# Mutating a nanobody against a Paenibacillus alvei transglycosylase

The target is a transglycosylase from Paenibacillus alvei, or possibly one domain of it.

Target sequence: MNCTCNQCKHEFDIDVQSRVLFDDVEEMYFTCPKCSEHYRVTVSNTDIRKKIKQIQKATADGNVNRMKKLKKQVNKMVEDLKEEVKNHG

Starting nanobody, numbered sequentially along the chain: QVQLVESGGGSVQAGGSLRLSCAASGVTLSNYNNGWFRQAPGKQREFVAAIDALYGLPYYADSVKGRFTITRDNAKNTMYLQMDSLKPEDTAVYYCNADKLFFLPDFADYWGQGTQVTVSS

In silico complex, binder last:
Amino acid sequence: MNCTCNQCKHEFDIDVQSRVLFDDVEEMYFTCPKCSEHYRVTVSNTDIRKKIKQIQKATADGNVNRMKKLKKQVNKMVEDLKEEVKNHG
Amino acid sequence: QVQLVESGGGSVQAGGSLRLSCAASGVTLSNYNNGWFRQAPGKQREFVAAIDALYGLPYYADSVKGRFTITRDNAKNTMYLQMDSLKPEDTAVYYCNADKLFFLPDFADYWGQGTQVTVSS
Repeated sequence: MNCTCNQCKHEFDIDVQSRVLFDDVEEMYFTCPKCSEHYRVTVSNTDIRKKIKQIQKATADGNVNRMKKLKKQVNKMVEDLKEEVKNHG
Repeated sequence: QVQLVESGGGSVQAGGSLRLSCAASGVTLSNYNNGWFRQAPGKQREFVAAIDALYGLPYYADSVKGRFTITRDNAKNTMYLQMDSLKPEDTAVYYCNADKLFFLPDFADYWGQGTQVTVSS
């Protein structure tokens, strides 16, 4: 998967990385290899990561109703975590 | 209710072009990551292209880079996939989607019904 950097217009293959921000909160991100511009993909904590595994299993099992319920929960949890990350400091 | 409706599929000869559209209602596309996926008979669904919600960056699978262009018209709440230099290997049903969680390409909050693209030699 590749993209074009917004800042320097360099085209590159995305290399998604993870880092701990604080406590159990992680950021998934990538950087432009030419200008080092940082691109956040998402944030997660332990509860979010666990629930994502449950979504993956429900999807593989064909349990659409469970997958949709879990997805709504995770969407809310990620939105709340984004706000917590913004206010951390 | 949220609906994503694909259009613009069809049959073309190799080297030809098609433009797919994905019109959304009940949701604002720019609040989501938006993607195109395709599935050929007997194969798993595969990623083609996407635009992320946060930065509006376009992303492409290696197999389509340089040939396909994804765009989004926020005023029309519609995204497009311009497909040039089409190959028989591009033959598939193409699906658009919208999803809050970019790193989970195996599922999305919303999917379209799909549009058939057939590329003849």

All structures and changes in binding described here come from computer prediction, not from laboratory measurement.

## Variant 1

What happens when the starting nanobody takes L54E in CDR2 and K100R in CDR3?

The variant is more likely to bind, by the model, and becomes the template, the design on which further mutations are made. L54 only grazes target R40, and E54 has no lasting contact. R100 lies against target N75 just as the lysine does, while binder F107 loses its packing on target K71. These contacts do not explain the gain, and neither mutation can be credited alone.

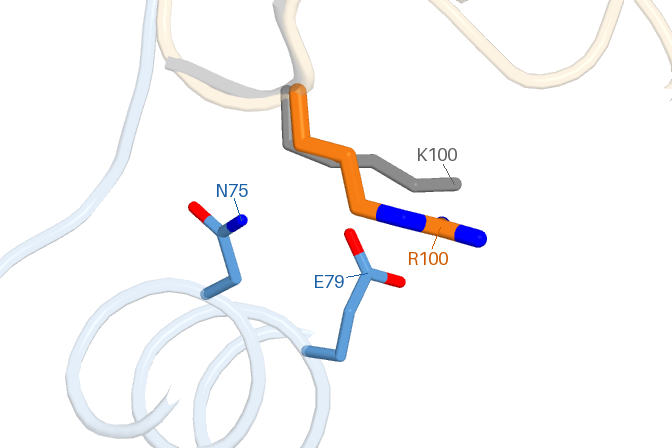
K100R near target N75 and E79, with the old side chain gray, the new one orange and target residues blue. Throughout, dashed lines are the polar contacts of just the one model drawn; the text follows the consensus of the predictions, so the two can differ.

## Variant 2

How does D109I, in CDR3, affect the template?

By the model, binding becomes less likely. D109 forms a salt bridge with target K71 and a hydrogen bond to target N75, both on a helix. Isoleucine can only rest against them, and binder D99 loses its own bridge to that lysine too. New contacts elsewhere, including packing on target I52, apparently cannot replace these polar pairings.

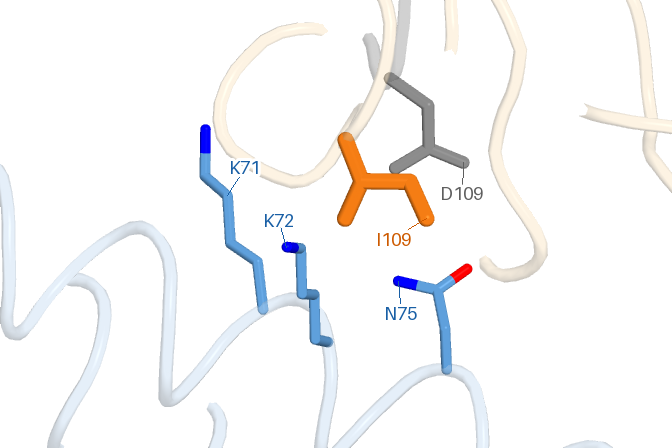
D109I with target K71, K72 and N75.

## Variant 3

What comes of combining L57K in CDR2 with L104V and D109E in CDR3?

This variant is far less likely to bind, by the model, which cannot place it reliably. In the template, L57 nestles among target C3, C5, N6, F30 and Y39, D109 pairs with target K71 and N75, and L104 has no stable partner. A charge in the largely nonpolar site of L57 is a plausible cause, but this variant does not isolate it.

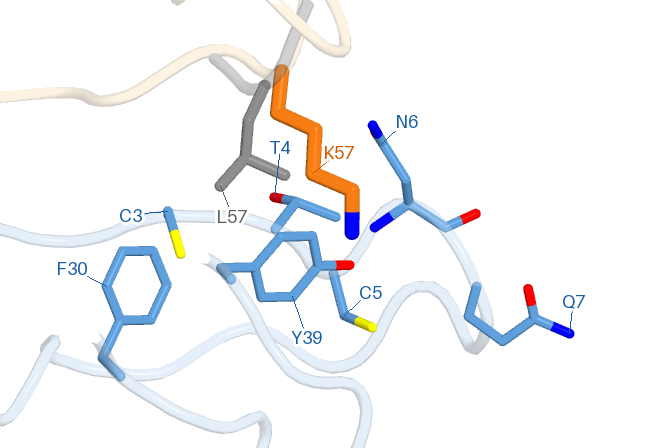
L57K, laid onto the template's pose, with target C3, C5, N6, F30 and Y39.

## Variant 4

What is the effect of Y55N in CDR2?

The model rates it much less likely to bind. Y55 packs against target Y39 and R40, hydrogen-bonds to the backbone of the latter, and uses its own backbone to bond with target N6. Asparagine keeps the Y39 contact and the R40 bond but loses the rest. The broad aromatic ring seems to matter, and a new salt bridge from binder E54 to target K82 does not compensate.

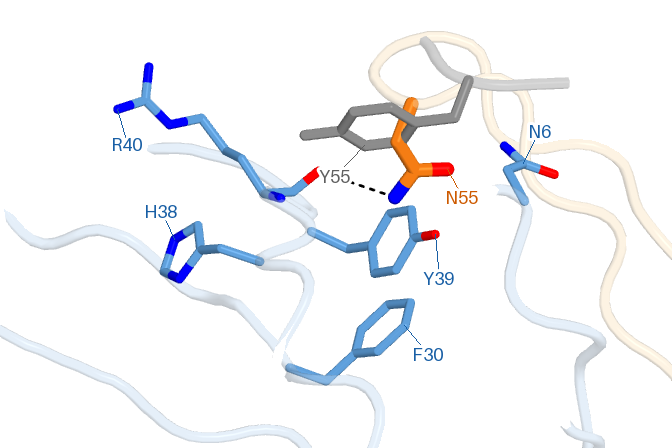
Y55N with target N6, F30, H38, Y39 and R40.

## Variant 5

How do L57R, D99E and D109N fare together?

Binding is far less likely, by the model, and no dependable pose emerges. Arginine brings a charge to the leucine's site beside target F30 and Y39. In CDR3, both aspartates that pair with target K71 change, one growing longer and the other turning neutral. Either region could be responsible.

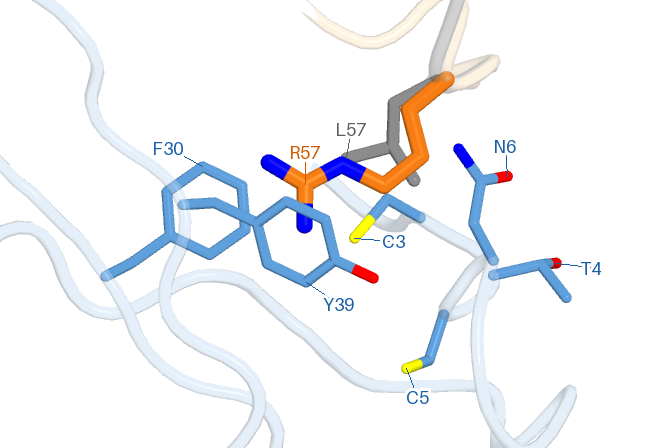
L57R, superimposed on the template's pose, with target C3, N6, F30 and Y39.

## Variant 6

What follows from F103W, D106P and D109E, all in CDR3?

The variant is much less likely to bind, by the model, and its pose shifts. Neither F103 nor D106 has a consistent partner in the template. W103 reaches target M1, while P106 gains nothing. E109 keeps the hydrogen bond to target N75 but loses the salt bridge to target K71, from which binder L101 also separates. Keeping a charge does not guarantee keeping its pairing, though any of the mutations could cause the decline.

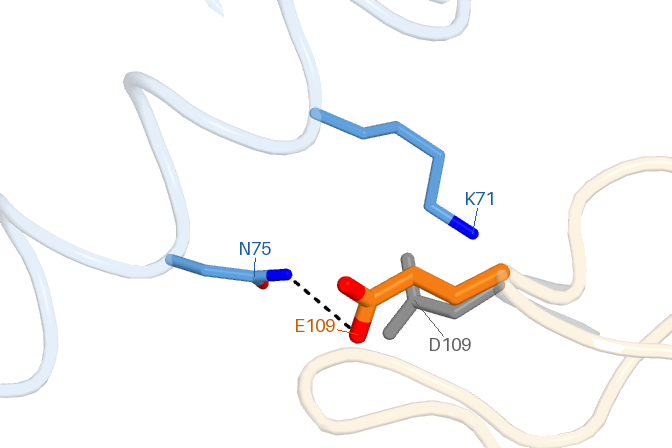
D109E with target K71 and N75.

## Variant 7

How does the template respond to Y59R in CDR2?

It becomes less likely to bind, by the model. Y59 covers a hydrophobic patch formed by target M1, C3, I14 and F30. Arginine, with its long aliphatic stem, still reaches the first three but loses F30. A flat, uncharged ring probably suits this patch better.

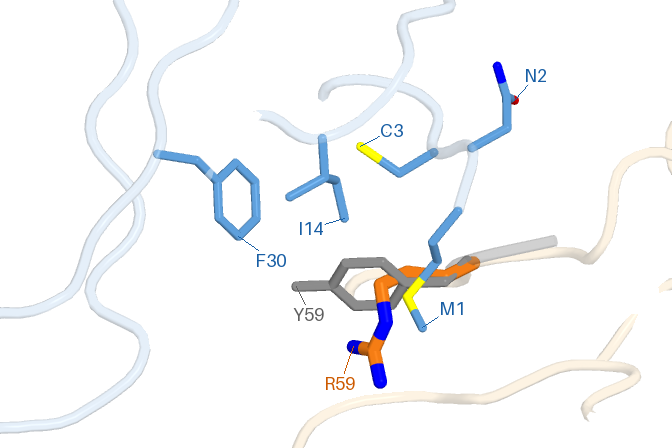
Y59R with target M1, C3, I14 and F30.

## Variant 8

Where do Y55K in CDR2, plus D99E and L101N in CDR3, leave the design?

They leave it far less likely to bind, by the model, with its placement uncertain. Lysine replaces the ring beside target Y39 and R40, and glutamate lengthens a partner of target K71. L101 lies along target K71, V74 and V78, a helical surface whose valines should prefer leucine to polar asparagine. The separate effects cannot be told apart.

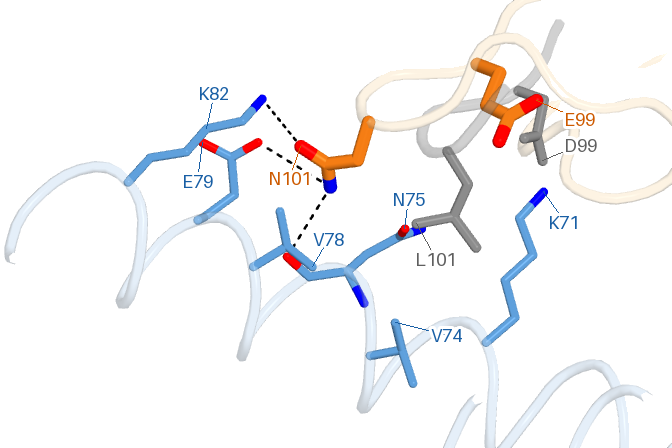
L101N and D99E with target K71, V74, N75 and V78.

## Variant 9

What does L57S do by itself?

By the model, it makes binding much less likely, and the complex has no trustworthy pose. Serine is small and polar, so it probably cannot fill the space that leucine occupies between target F30, Y39 and the stretch from C3 to N6. The position appears sensitive even when no charge is introduced.

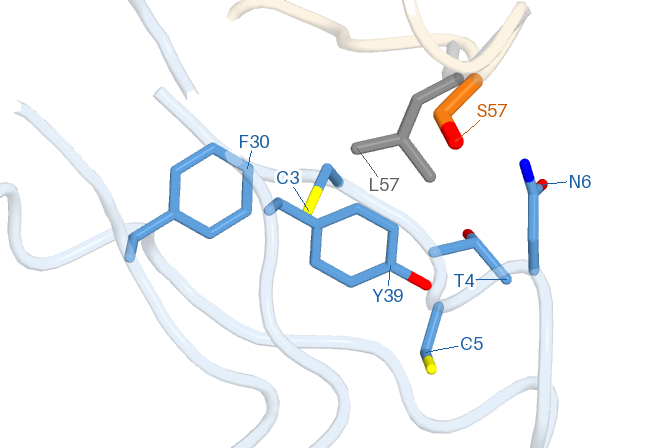
L57S, laid onto the template's pose, with target C3, C5, N6, F30 and Y39.

## Variant 10

What is the result of Y55Q?

The variant is far less likely to bind, by the model, which finds no convincing arrangement for it. Glutamine reaches farther than asparagine and can also form hydrogen bonds, but it offers no aromatic face to target Y39 and R40. Together, the two amides suggest that hydrogen bonding alone is insufficient here.

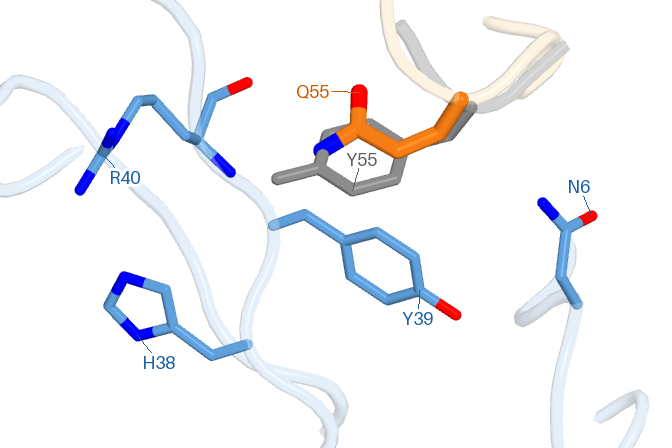
Y55Q with target N6, H38, Y39 and R40.

## Variant 11

How does L104V fare alone?

It is more likely to bind, by the model, and becomes the new template. Neither leucine nor valine holds a lasting target contact here, but binder F103 now packs on target V41 and binder F107 regains target K71. The shorter, branched side chain may help indirectly, by changing how CDR3 settles.

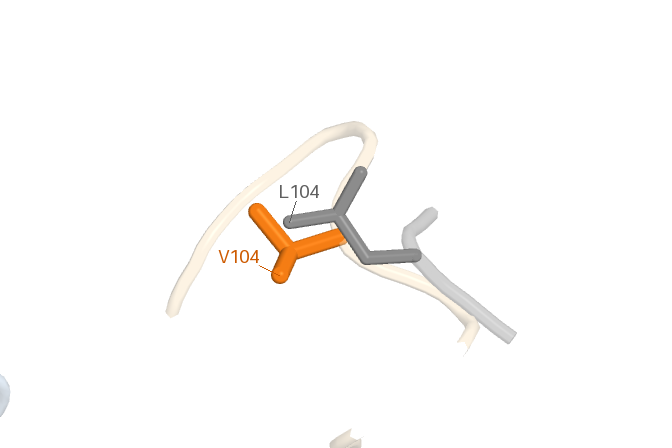
L104V, with no target residue near enough to be drawn.

## Variant 12

What happens when L57K is the only mutation to this template?

Binding becomes far less likely, by the model, and the pose is unresolved. Leucine packs against target N6, F30 and Y39, none of which offers a negative partner for lysine's charge. This mutation may therefore be enough to account for variant 3, where it accompanies L104V and D109E.

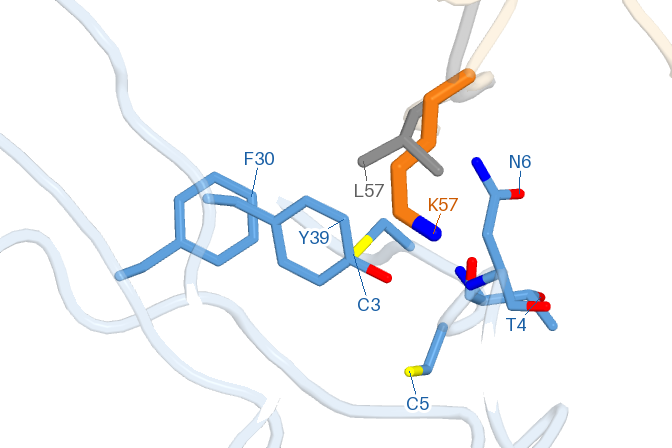
L57K, superimposed on the template's pose, with target N6, F30 and Y39.

## Variant 13

What does F107V, in CDR3, change?

The variant is about as likely to bind as the template, by the model, and is not carried forward. F107 touches target I55, M67 and K71. Valine keeps the last two and trades I55 for target T59, while binder F103 loses target M1. This helical surface does not seem to need an aromatic ring.

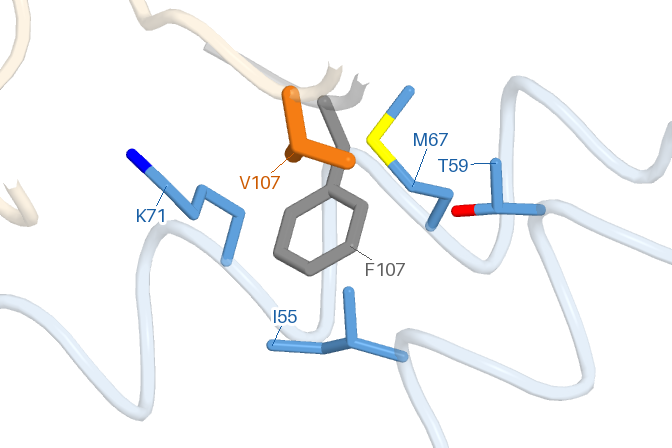
F107V with target I55, T59, M67 and K71.

## Variant 14

How does P58A, in CDR2, turn out?

By the model, the variant is more likely to bind, and it takes over as the template. Proline and alanine both merely brush target N2, C3 and T4, so direct contacts do not explain the gain. Removing proline's constraint on the backbone might let the neighboring binder residues L57 and Y59 sit more comfortably.

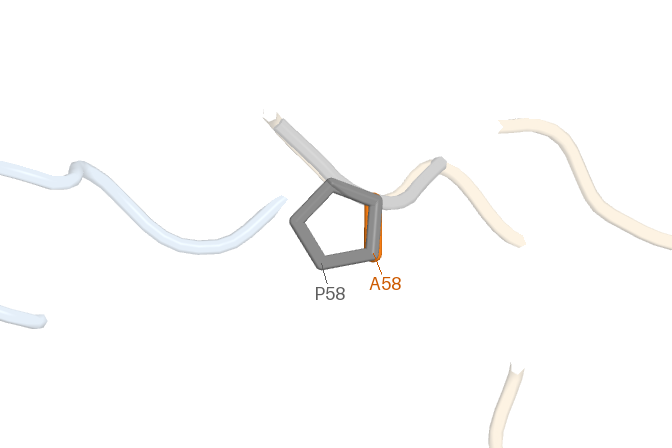
P58A, with no target residue close enough to appear.

## Variant 15

What do Y59D, R100D and L101M do in combination?

They make the design much less likely to bind, by the model, with no credible pose. Aspartate puts a short, charged group where Y59 covers target M1, C3, I14 and F30. R100D reverses the charge beside target N75, and L101M changes the shape against target K71 and V78. Given variant 7, losing the tyrosine is a reasonable suspect, though the others may contribute.

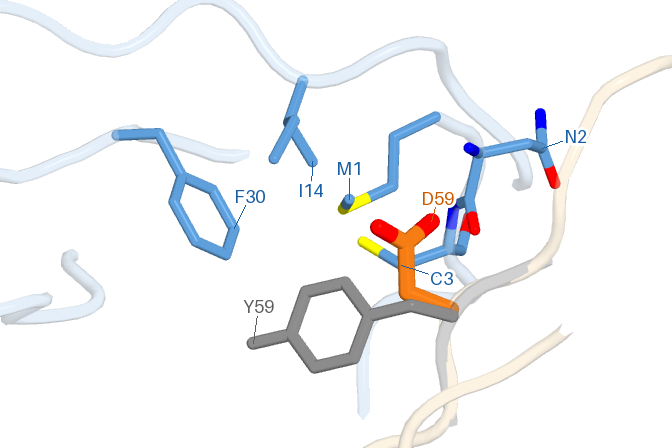
Y59D, laid onto the template's pose, with target M1, C3, I14 and F30.

## Variant 16

What is the outcome of F107L?

The variant is neither clearly more nor less likely to bind, by the model, so the template stands. Here F107 packs on target M67 and hydrogen-bonds through its backbone to target K71. Leucine keeps both interactions and adds target I55 and T59. Extra contacts need not improve a prediction, and this position again looks tolerant.

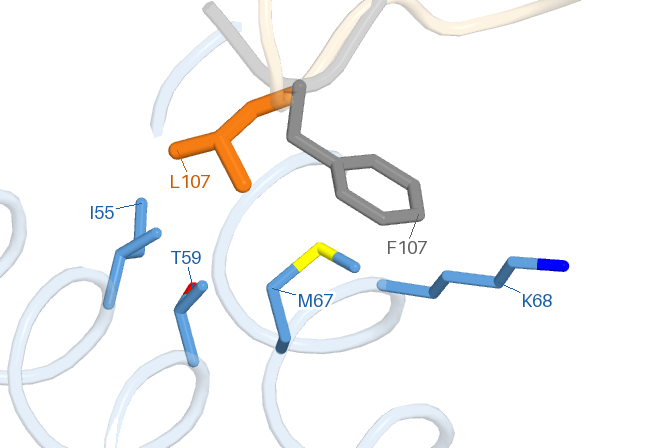
F107L with target I55, T59, M67 and K68.

## Variant 17

How does the template fare with Y55D, L57I and R100K?

The result is far less likely to bind, by the model, and cannot be positioned with confidence. R100K restores the original lysine beside target N75. L57I stays hydrophobic but moves the branch point near target F30 and Y39. Y55D removes the ring from target Y39 and R40, which fits the earlier losses at this position, although its effect is not isolated.

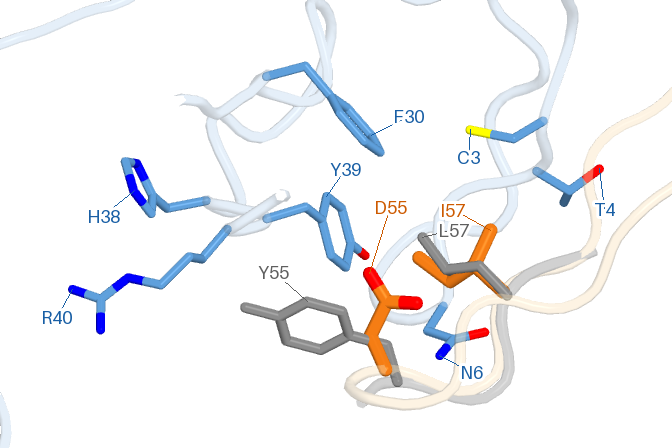
Y55D and L57I, superimposed on the template's pose, with target N6, F30, Y39 and R40.

## Variant 18

What comes of F102L, D106T and F107S, all in CDR3?

This variant is more likely to bind, by the model, and becomes the template. F102 and D106 have no lasting partners, whereas L102 packs on target V41 and T106 on target I55. The backbone of binder P105 gains a hydrogen bond to target Q56. S107 only skims target M67 and K71, giving up phenylalanine's interactions. The loop may fit better overall, with uncharged side chains meeting nonpolar surfaces, but the credit belongs to the set.

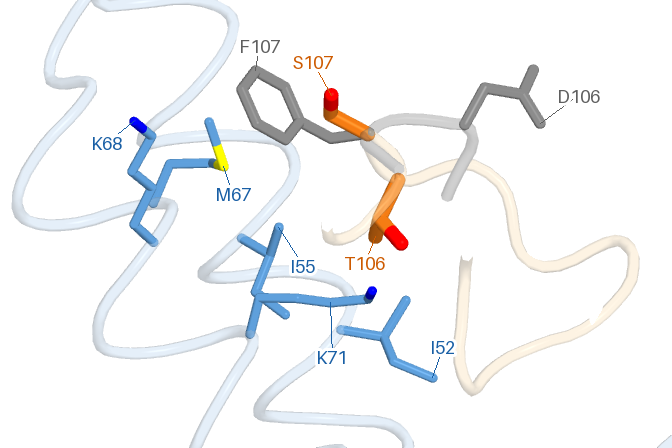
F107S and D106T with target I52, I55, M67 and K71.

## Variant 19

What effect does R100H have?

By the model, the variant is much less likely to bind, so the template is kept. Histidine still packs on target N75 and even adds a hydrogen bond to it. Elsewhere, framework residue K65 of the binder loses its salt bridge to target E11. The local contacts do not explain so large a drop, though histidine's shorter reach and mostly neutral charge might matter.

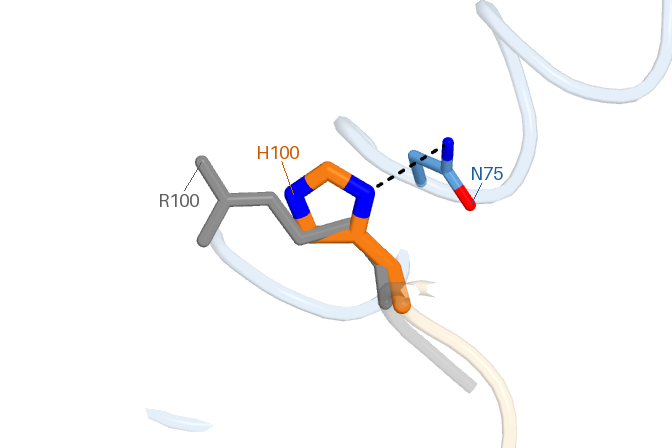
R100H with target N75.

## The resulting design

The best design is variant 18, which carries L54E, P58A, K100R, F102L, L104V, D106T and F107S. By the model, it is far more likely to bind than the starting nanobody, and its interface is predicted with confidence.

Final sequence: QVQLVESGGGSVQAGGSLRLSCAASGVTLSNYNNGWFRQAPGKQREFVAAIDAEYGLAYYADSVKGRFTITRDNAKNTMYLQMDSLKPEDTAVYYCNADRLLFVPTSADYWGQGTQVTVSS

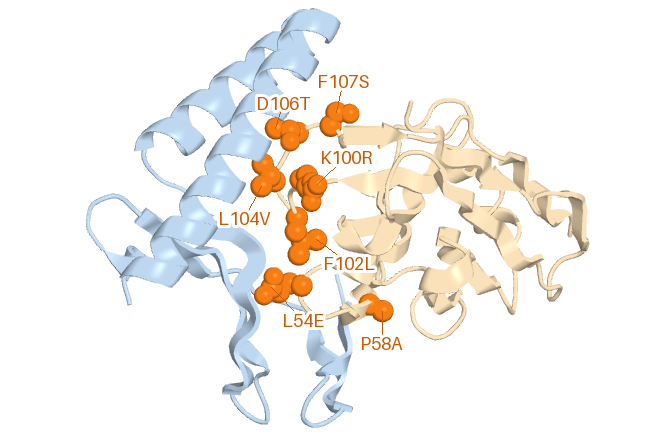
The whole final complex, with the target pale blue, the binder pale orange and the side chains that differ from the start as orange spheres.

## What this target wants from a binder

Against the target's strands and nearby loops, the predictions favor aromatic and hydrophobic side chains in CDR2: Y55 on target Y39 and R40, L57 among target N6, F30 and Y39, and Y59 over target M1, C3, I14 and F30. The framework supports them, with Y60 pairing backbone to backbone with target N2, and K65 bridging to target E11.

Against the helices, they favor D109 paired with target K71 and N75. Binder D99 and L101, changed only in combinations, supply a further salt bridge and packing on target V78. At binder position 100, the long, basic arginine is preferred to histidine.

The rest of CDR3 has more freedom. Valine is favored over leucine at 104, L102 and T106 work as part of a set, and 107 needs no ring. In CDR2, alanine is favored over proline at 58.

The predictions argue against small, polar or charged replacements at binder positions 55, 57 and 59, and against trading the salt bridge at 109 for hydrophobic packing.